Designing a minibinder for an IraD/Gp25-like domain

The site on this IraD/Gp25-like domain-containing protein poses a mixed chemical problem. Much of it is loop, with greasy side chains lying among charges and exposed backbone. A binder must cover the nonpolar surface while offering partners to the polar groups it takes away from water. All structures and binding effects here are model predictions, not experimental findings.

The target sequence, which may be one domain of the protein: MTGLNDTDIRLTDAWELTRAADGDAPLCSGLDCLYQNIILEALTQPGDLFYDAAFGWGLYDFIQSEDGDLVRLEIAQRARLGLQRREVIVPESIEVEVSFSDDVFRLWCSFQFTDEESPRELNVVVSAVDVEVITV

The starting design, an 82-residue minibinder and the first lead: GPFRIDGEPAEFYRLNLLQLHYLFLKMPPEVQERFKRAFLAAGEDAVVFLEDIEEDGTITITLRAPDRVETFTFRPRPRRRR

Predicted complex (target, then binder):
């Protein structure tokens, strides 16, 4: 398994691969690339990548779960552990909150990269059918 | 115009394993199995290129090794939330 990469093919705001009208697929670089990779990991189930079986927060485990303190704790733990494993993230900066409203779990994360002044935010919705990252 | 990656011909951009995360996850299952078999058979010499993204979203990937070239063309899996 290779280490962290600071360039990648840039995904759209909908987290999809596409090409610009002029035929170009742009790159992302630096911290934006690392952030994009964290988003992808939040959406991934471990075992789905044969060459990186540990990659993924496994949030699809909860799509049929009813609300409860233990489920909220487990969701939060998945996100916290996923963020803590990344050496580029300041461990003390990690904040994770889980709530339940409108029949979905809402996972909010805040974390700071070691060489960036401001924290980044990540919002994930776990519904009965899917896991998705949203922009708030 | 011809497909490019960050303004350069696609043949100049070799994908590493992290850059394959999204692409592999979006392959339909039968394509995933073909890609996995080809990748493991090619071993350490495998080099993967993103050859094209068509206007309709169809993706073409090429795996190259000294003794093989395999091409994978697929429509990314639909988004699950709908």
């Amino acid at each position: 398994m290779t280490g962290l990469n600071d360039t990648d093919i840039r995904l759209t705001d909908a987290w999809e691969l596409t090409r610009a009208a002029d035929g170009d697929a742009p790159l992302c670089s630096g911290l934006d690339c690392l952030y994009q990779n964290i988003i992808l990991e939040a959406l991934t189930q471990p075992g789905d990548l044969f060459y990186d079986a540990a990659f993924g927060w496994g949030l699809y485990d909860f799509i049929q779960s009813e609300d409860g303190d233990l489920v909220r704790l487990e969701i939060a733990q998945r996100a916290r552990l996923g963020l803590q494993r990344r050496e580029v993230i300041v461990p003390e900066s990690i904040e994770v909150e889980v709530s339940f409203s409108d029949d979905v779990f809402r996972l909010w994360c805040s974390f700071q990269f070691t060489d960036e002044e401001s924290p980044r935010e990540l919002n994930v919705v776990v519904s009965a059918v899917d896991v998705e990252v949203i922009t708030v | 115009g011809p497909f490019r990656i960050d303004g350069e011909p696609a043949e100049f951009y070799r994908l590493n394993l992290l850059q394959l995360h999204y692409l592999f996850l979006k392959m339909p299952p039968e394509v995933q199995e073909r890609f996995k078999r080809a990748f493991l058979a090619a071993g350490e010499d495998a080099v993967v290129f993103l050859e094209d993204i068509e206007e309709d979203g169809t993706i073409t990937i090429t795996l190259r090794a000294p003794d093989r070239v395999e091409t994978f063309t697929f429509r990314p899996r639909p988004r699950r939330r709908r």

Every mutation is in the binder, and each candidate is made from the current lead and compared with it.

1. Problem: What happens when the binder's opening loop takes Arg4Thr and Tyr13Phe? Solution: The pair is predicted to improve binding, and this candidate becomes the current lead. Binder Thr4 keeps arginine's backbone hydrogen bonds with target Gly23 and Ala25 and adds a bond to target Asp24, plausibly through its short hydroxyl-bearing side chain. Binder Phe13 covers target Ile9 and Leu27 as tyrosine did, so that contact seems to need no hydroxyl. Either mutation could supply the gain.

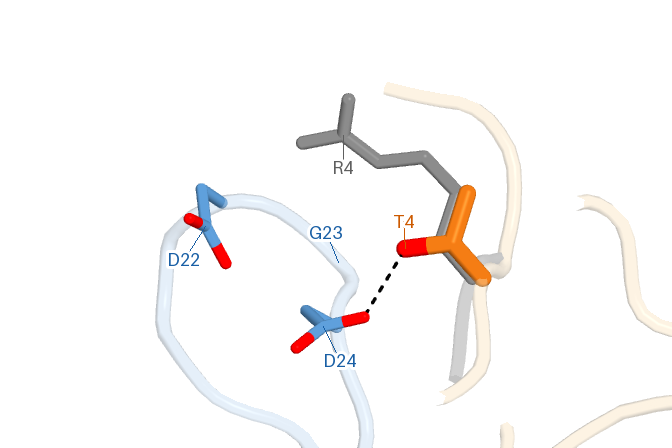
Arg4Thr near target Asp22, Gly23 and Asp24, with the old side chain gray, the new one orange and target residues blue. Each close-up shows one of several predicted models, with close polar atoms joined by dashes; the text follows the consensus of the predictions, so the two can differ.

2. Problem: How does the lead respond to His21Pro in its first helix and Glu55Asp in a loop? Solution: The mutations are predicted to impair binding severely. Binder His21 hydrogen-bonds to target Asp52 and, through its backbone, to target Tyr51. Proline loses both bonds and the packing on Tyr51, and the binder shifts on the target. Proline has no backbone NH and strains helices, making it the likelier cause, since binder position 55 goes only from a glancing contact to none.

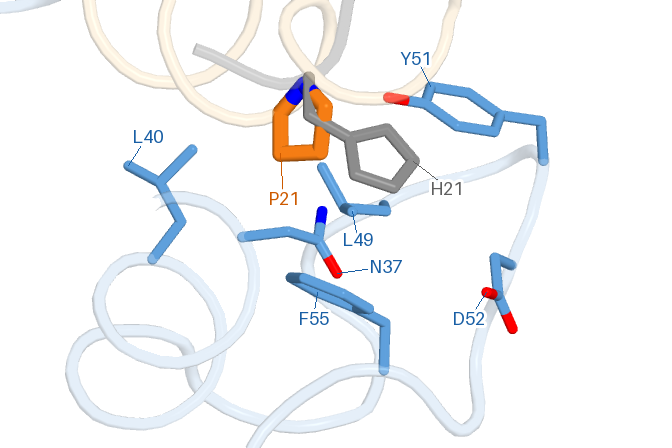
His21Pro with target Leu49, Tyr51, Asp52 and Phe55.

3. Problem: What follows from Asp6Glu in the opening loop and Phe35Leu in the second helix? Solution: This candidate is predicted to diminish binding greatly. Binder Glu6 retains aspartate's backbone bonds and adds a hydrogen bond to the backbone of target Leu27. Binder Leu35, however, no longer rests against target Phe50 as phenylalanine did. Losing that aromatic contact may outweigh the new bond.

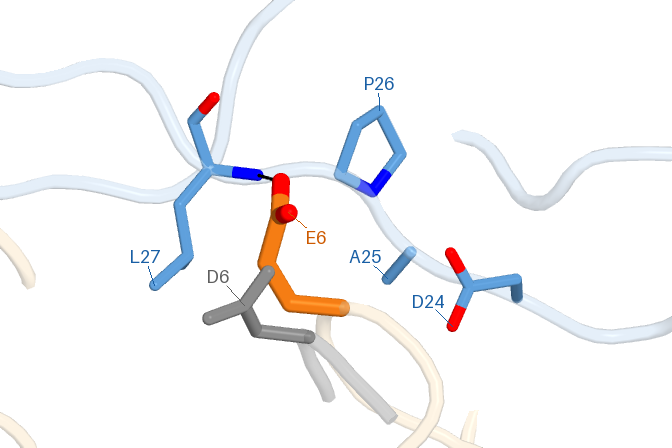
Asp6Glu beside target Asp24, Ala25, Pro26 and Leu27.

4. Problem: Where does Phe24Met in the first helix, paired with Glu55Lys, take the design? Solution: Together they are predicted to be very harmful. Binder Met24 still touches target Leu49 and Phe50 and also reaches Tyr51, but a flexible chain may cover them less well than a flat ring. Binder Lys55 makes no lasting contact, and its positive charge might be unwelcome near target Arg19, which the glutamate grazed.

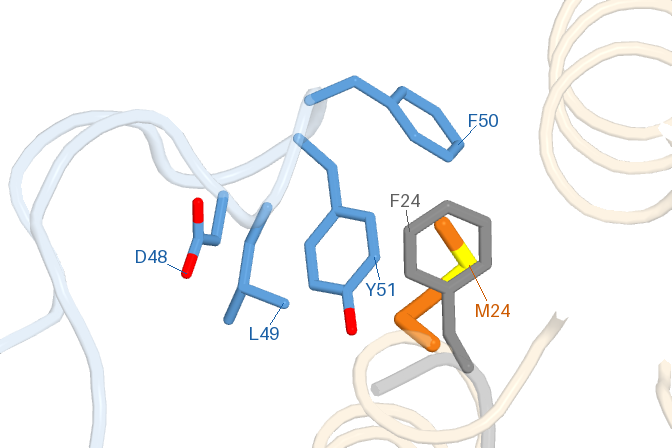
Phe24Met with target Leu49, Phe50 and Tyr51.

5. Problem: What is the effect of Leu25Tyr in the first helix and Glu54Ala in the first strand? Solution: They are predicted to impair binding sharply. Binder Tyr25 gains a hydrogen bond to target Thr44 and contact with Asp48, but gives up leucine's contact with target Leu40. Binder position 54 only brushes target Arg19 either way. The larger ring may fit poorly, though the contacts offer no clear explanation.

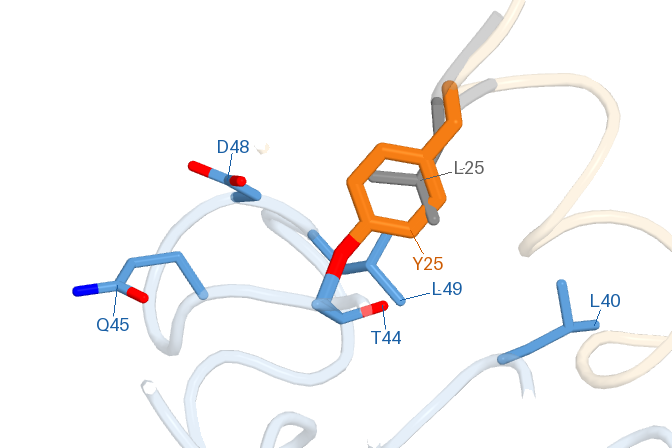
Leu25Tyr among target Leu40, Thr44, Asp48 and Leu49.

6. Problem: How do Pro2Phe, near the chain's start, and Leu23Ile, in the first helix, affect the lead? Solution: The pair is predicted to be strongly harmful. Binder Ile23 gains contact with target Leu17, but Phe2 loses proline's light touch on the target. Nearby, binder Gly1 and Thr4 lose backbone bonds to target Arg19 and Gly23, respectively. Proline's rigidity may help hold this stretch in line.

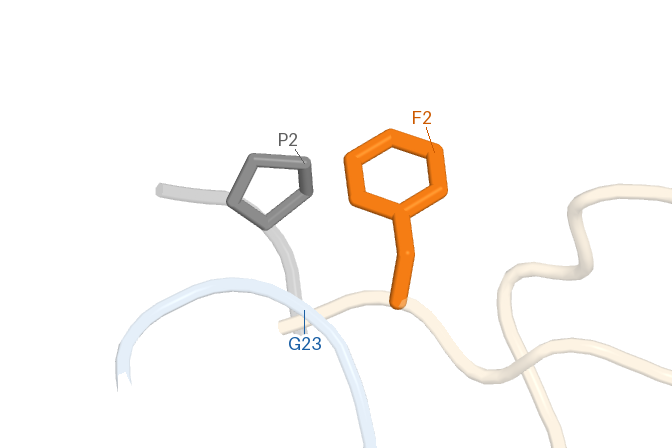
Pro2Phe near target Gly23, with the old binder laid onto the new pose.

7. Problem: What comes of combining His21Ile, Lys36Val and Glu55Trp, in the two helices and a loop? Solution: The trio is predicted to boost binding and is carried forward in the current lead. Binder Trp55 lies against target Arg19, Ala20, Ala21 and Gly23, where glutamate scarcely made contact; a broad ring suits such a stretch of backbone and aliphatic carbon. Binder Ile21 drops histidine's bond to target Asp52 and its packing on Tyr51, but keeps the backbone bond to Tyr51 and contact with Leu49 and Phe55. Binder Val36 meets target Phe50, as lysine did. The three share the credit.

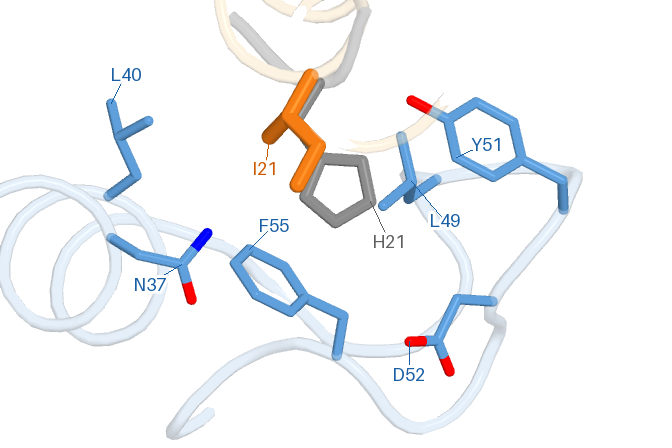
His21Ile with target Leu49, Tyr51, Asp52 and Phe55.

8. Problem: How does the lead fare with Tyr22Leu in the first helix, Ile53Val in the first strand and Arg79Leu in the tail? Solution: This set is predicted to diminish binding severely. Binder Tyr22 nestles among target Leu11, Glu16, Leu17 and Leu40, hydrogen-bonding to Glu16 and the Leu17 backbone. Leucine keeps only Leu40 of these as the binder repositions. Binder Val53 leaves target Leu17 and Arg19 for Phe50, and Leu79 loses arginine's hold on target Leu43 and Tyr60. Several anchors apparently go at once.

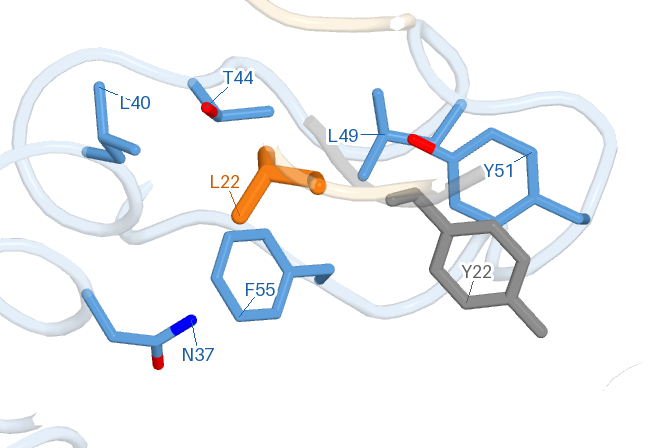
Tyr22Leu with target Leu40, Leu49, Tyr51 and Phe55, the old binder laid onto the new pose.

9. Problem: What do Leu17Phe and Leu18His do at the entrance to the first helix? Solution: They are predicted to be harmful. Binder Phe17 preserves leucine's packing and backbone bond with target Tyr51. Binder His18 keeps target Asp8 but trades Thr2 and Asp6 for Asn37, perhaps a poorer seat for this end of the helix.

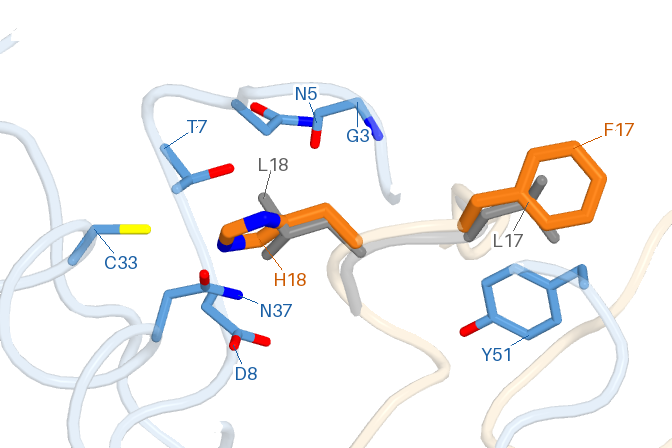
Leu18His and Leu17Phe with target Asp8, Asn37 and Tyr51.

10. Problem: What results when loop mutations Asp6Ser and Leu17Lys accompany Tyr22Phe? Solution: The combination is predicted to impair binding greatly. Binder Phe22 touches the same target residues as tyrosine but, lacking the hydroxyl, loses the bonds to target Glu16 and Leu17. Binder Ser6 also loses the backbone pairing with target Ala25, while Lys17 stays on target Tyr51. Either polar loss could contribute.

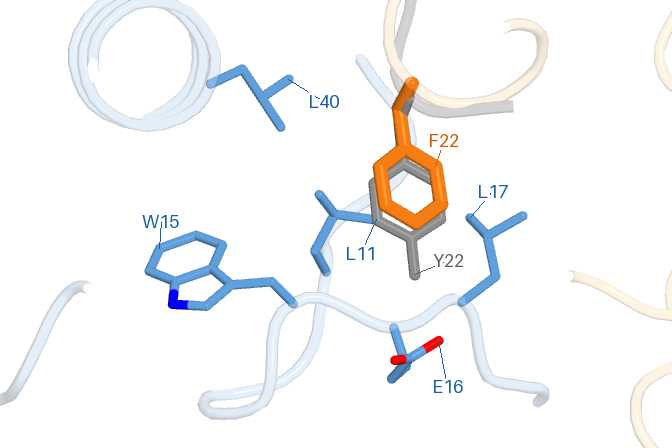
Tyr22Phe among target Leu11, Glu16, Leu17 and Leu40.

11. Problem: How does Phe39Arg in the second helix play out alongside Ile53Val? Solution: This candidate is predicted to diminish binding sharply. Binder Arg39 abandons the contact phenylalanine made with target Phe50. Binder Val53, one carbon smaller than isoleucine, keeps target Leu17 and the backbone bond to Arg19 but no longer lies against Arg19. Both mutations remove nonpolar cover, a plausible source of the penalty.

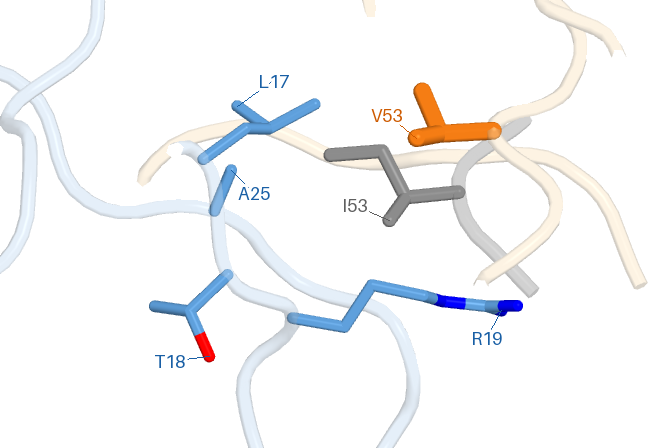
Ile53Val beside target Leu17, Thr18 and Arg19.

12. Problem: What if Tyr22Phe is joined by Asp52Leu in the first strand? Solution: The two are predicted to be very harmful. Binder Phe22 again keeps its packing but loses both hydrogen bonds. Binder Leu52 cannot form aspartate's salt bridge with target Arg19 and finds no other partner. Greasier side chains appear to be a poor exchange for matched polar interactions.

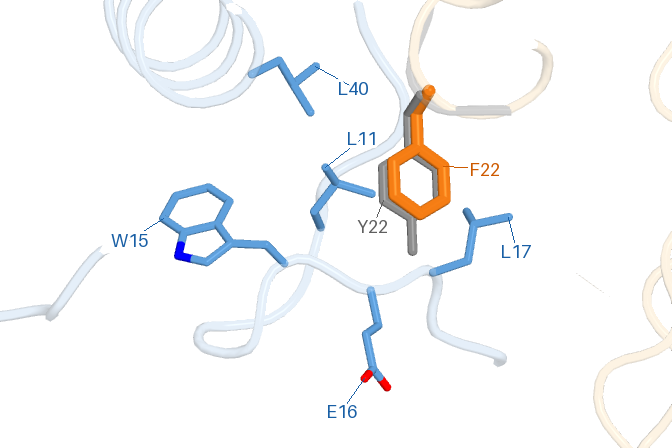
Tyr22Phe with target Leu11, Trp15, Glu16 and Leu17.

13. Problem: What happens with Gly7Glu in the opening loop and Ile21Leu and Lys26Glu in the first helix? Solution: These are predicted to impair binding severely, and the binder's placement becomes too uncertain to read new contacts. In the lead, binder Gly7 bonds through its backbone to target Asp24, and Lys26 forms a salt bridge with target Glu16. Both new glutamates could therefore face like charges. The part played by binder Leu21, replacing an isoleucine on target Leu49 and Phe55, is unknown.

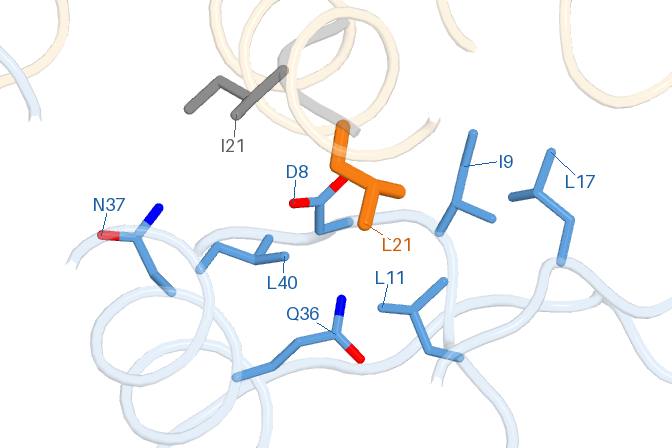
Ile21Leu with target Ile9, Leu11, Leu17 and Leu40.

14. Problem: What is the outcome of Tyr22Arg and Val36Lys, one in each helix? Solution: The pair is predicted to diminish binding greatly. Binder Arg22 retains target Leu11 and Leu40 but loses all interaction with Glu16 and Leu17, despite a charge that might attract the glutamate. Binder Lys36, the starting residue, still touches target Phe50. Position 22 is the likelier cause, with shape apparently mattering more than charge.

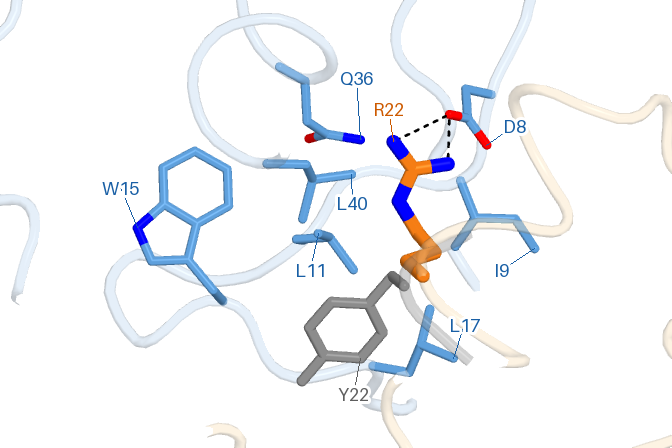
Tyr22Arg among target Leu11, Trp15, Leu17 and Leu40.

15. Problem: What do Leu20Met in the first helix and Leu40Met in the second bring? Solution: They are predicted to be harmless, leaving binding about unchanged, and the current lead stays. Binder Met20 rests on target Tyr51 as leucine did, and Met40 firms up a faint contact with target Phe50. Both positions seem to accept either nonpolar chain.

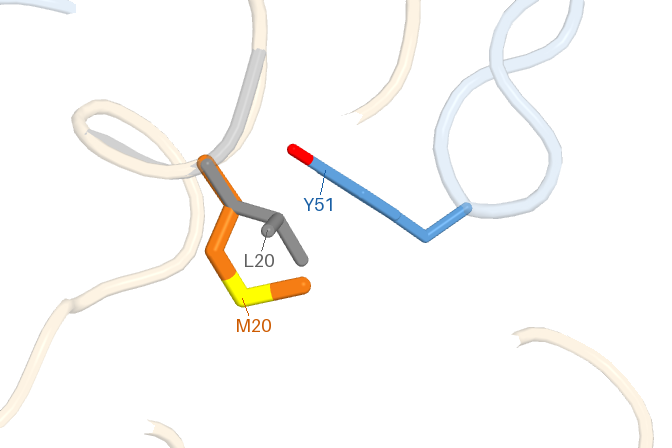
Leu20Met beside target Tyr51.

16. Problem: How do Asp6Glu, Leu17Phe and Tyr22Phe behave together? Solution: The set is predicted to be strongly harmful. Binder Glu6 again adds a bond to the backbone of target Leu27, but Phe17 keeps only its packing on target Tyr51, losing the backbone bond. Binder Phe22 once more lacks the bonds to target Glu16 and Leu17. That recurring loss implicates the hydroxyl, although Tyr22Phe never appears alone.

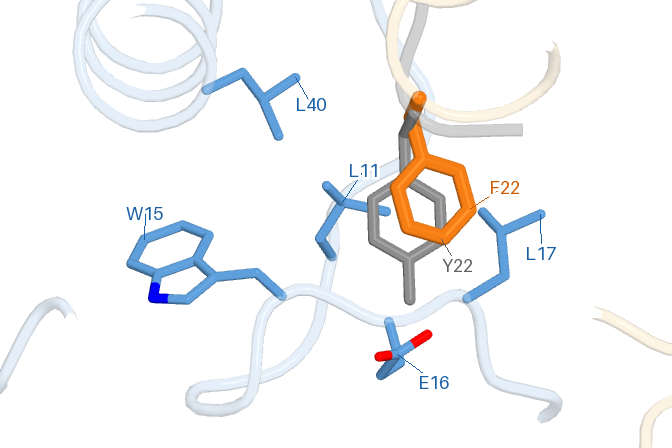
Tyr22Phe with target Leu11, Glu16, Leu17 and Leu40.

The best design overall is candidate 7, carrying Arg4Thr, Tyr13Phe, His21Ile, Lys36Val and Glu55Trp. It is predicted to bind far better than the start, with a confidently modelled interface.

Its sequence: GPFTIDGEPAEFFRLNLLQLIYLFLKMPPEVQERFVRAFLAAGEDAVVFLEDIEWDGTITITLRAPDRVETFTFRPRPRRRR

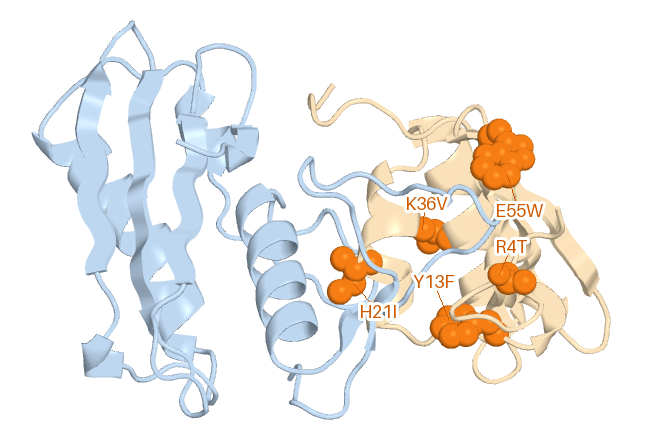
The final complex, with the target pale blue, the binder pale orange and side chains that differ from the start as orange spheres.

What does this target want? Although mutations always come in groups, the predictions favor tyrosine at binder position 22, its ring against target Leu11, Leu17 and Leu40 and its hydroxyl available to Glu16 and the Leu17 backbone. Around target Leu49, Phe50 and Phe55, they favor nonpolar cover: isoleucine at binder position 21 and phenylalanines at 24, 35 and 39. Around target Arg19, they favor binder Asp52 for charge pairing and Ile53 and Trp55 for packing. Binder Thr4, Asp6 and Gly7 supply hydrogen bonds along target Gly23 to Ala25, and binder Lys26 complements target Glu16.

The predictions argue against proline at binder position 21, replacing Tyr22, removing rings from target Phe50, breaking salt bridges and placing acids opposite target acids. An extra contact alone is no assurance of better predicted binding.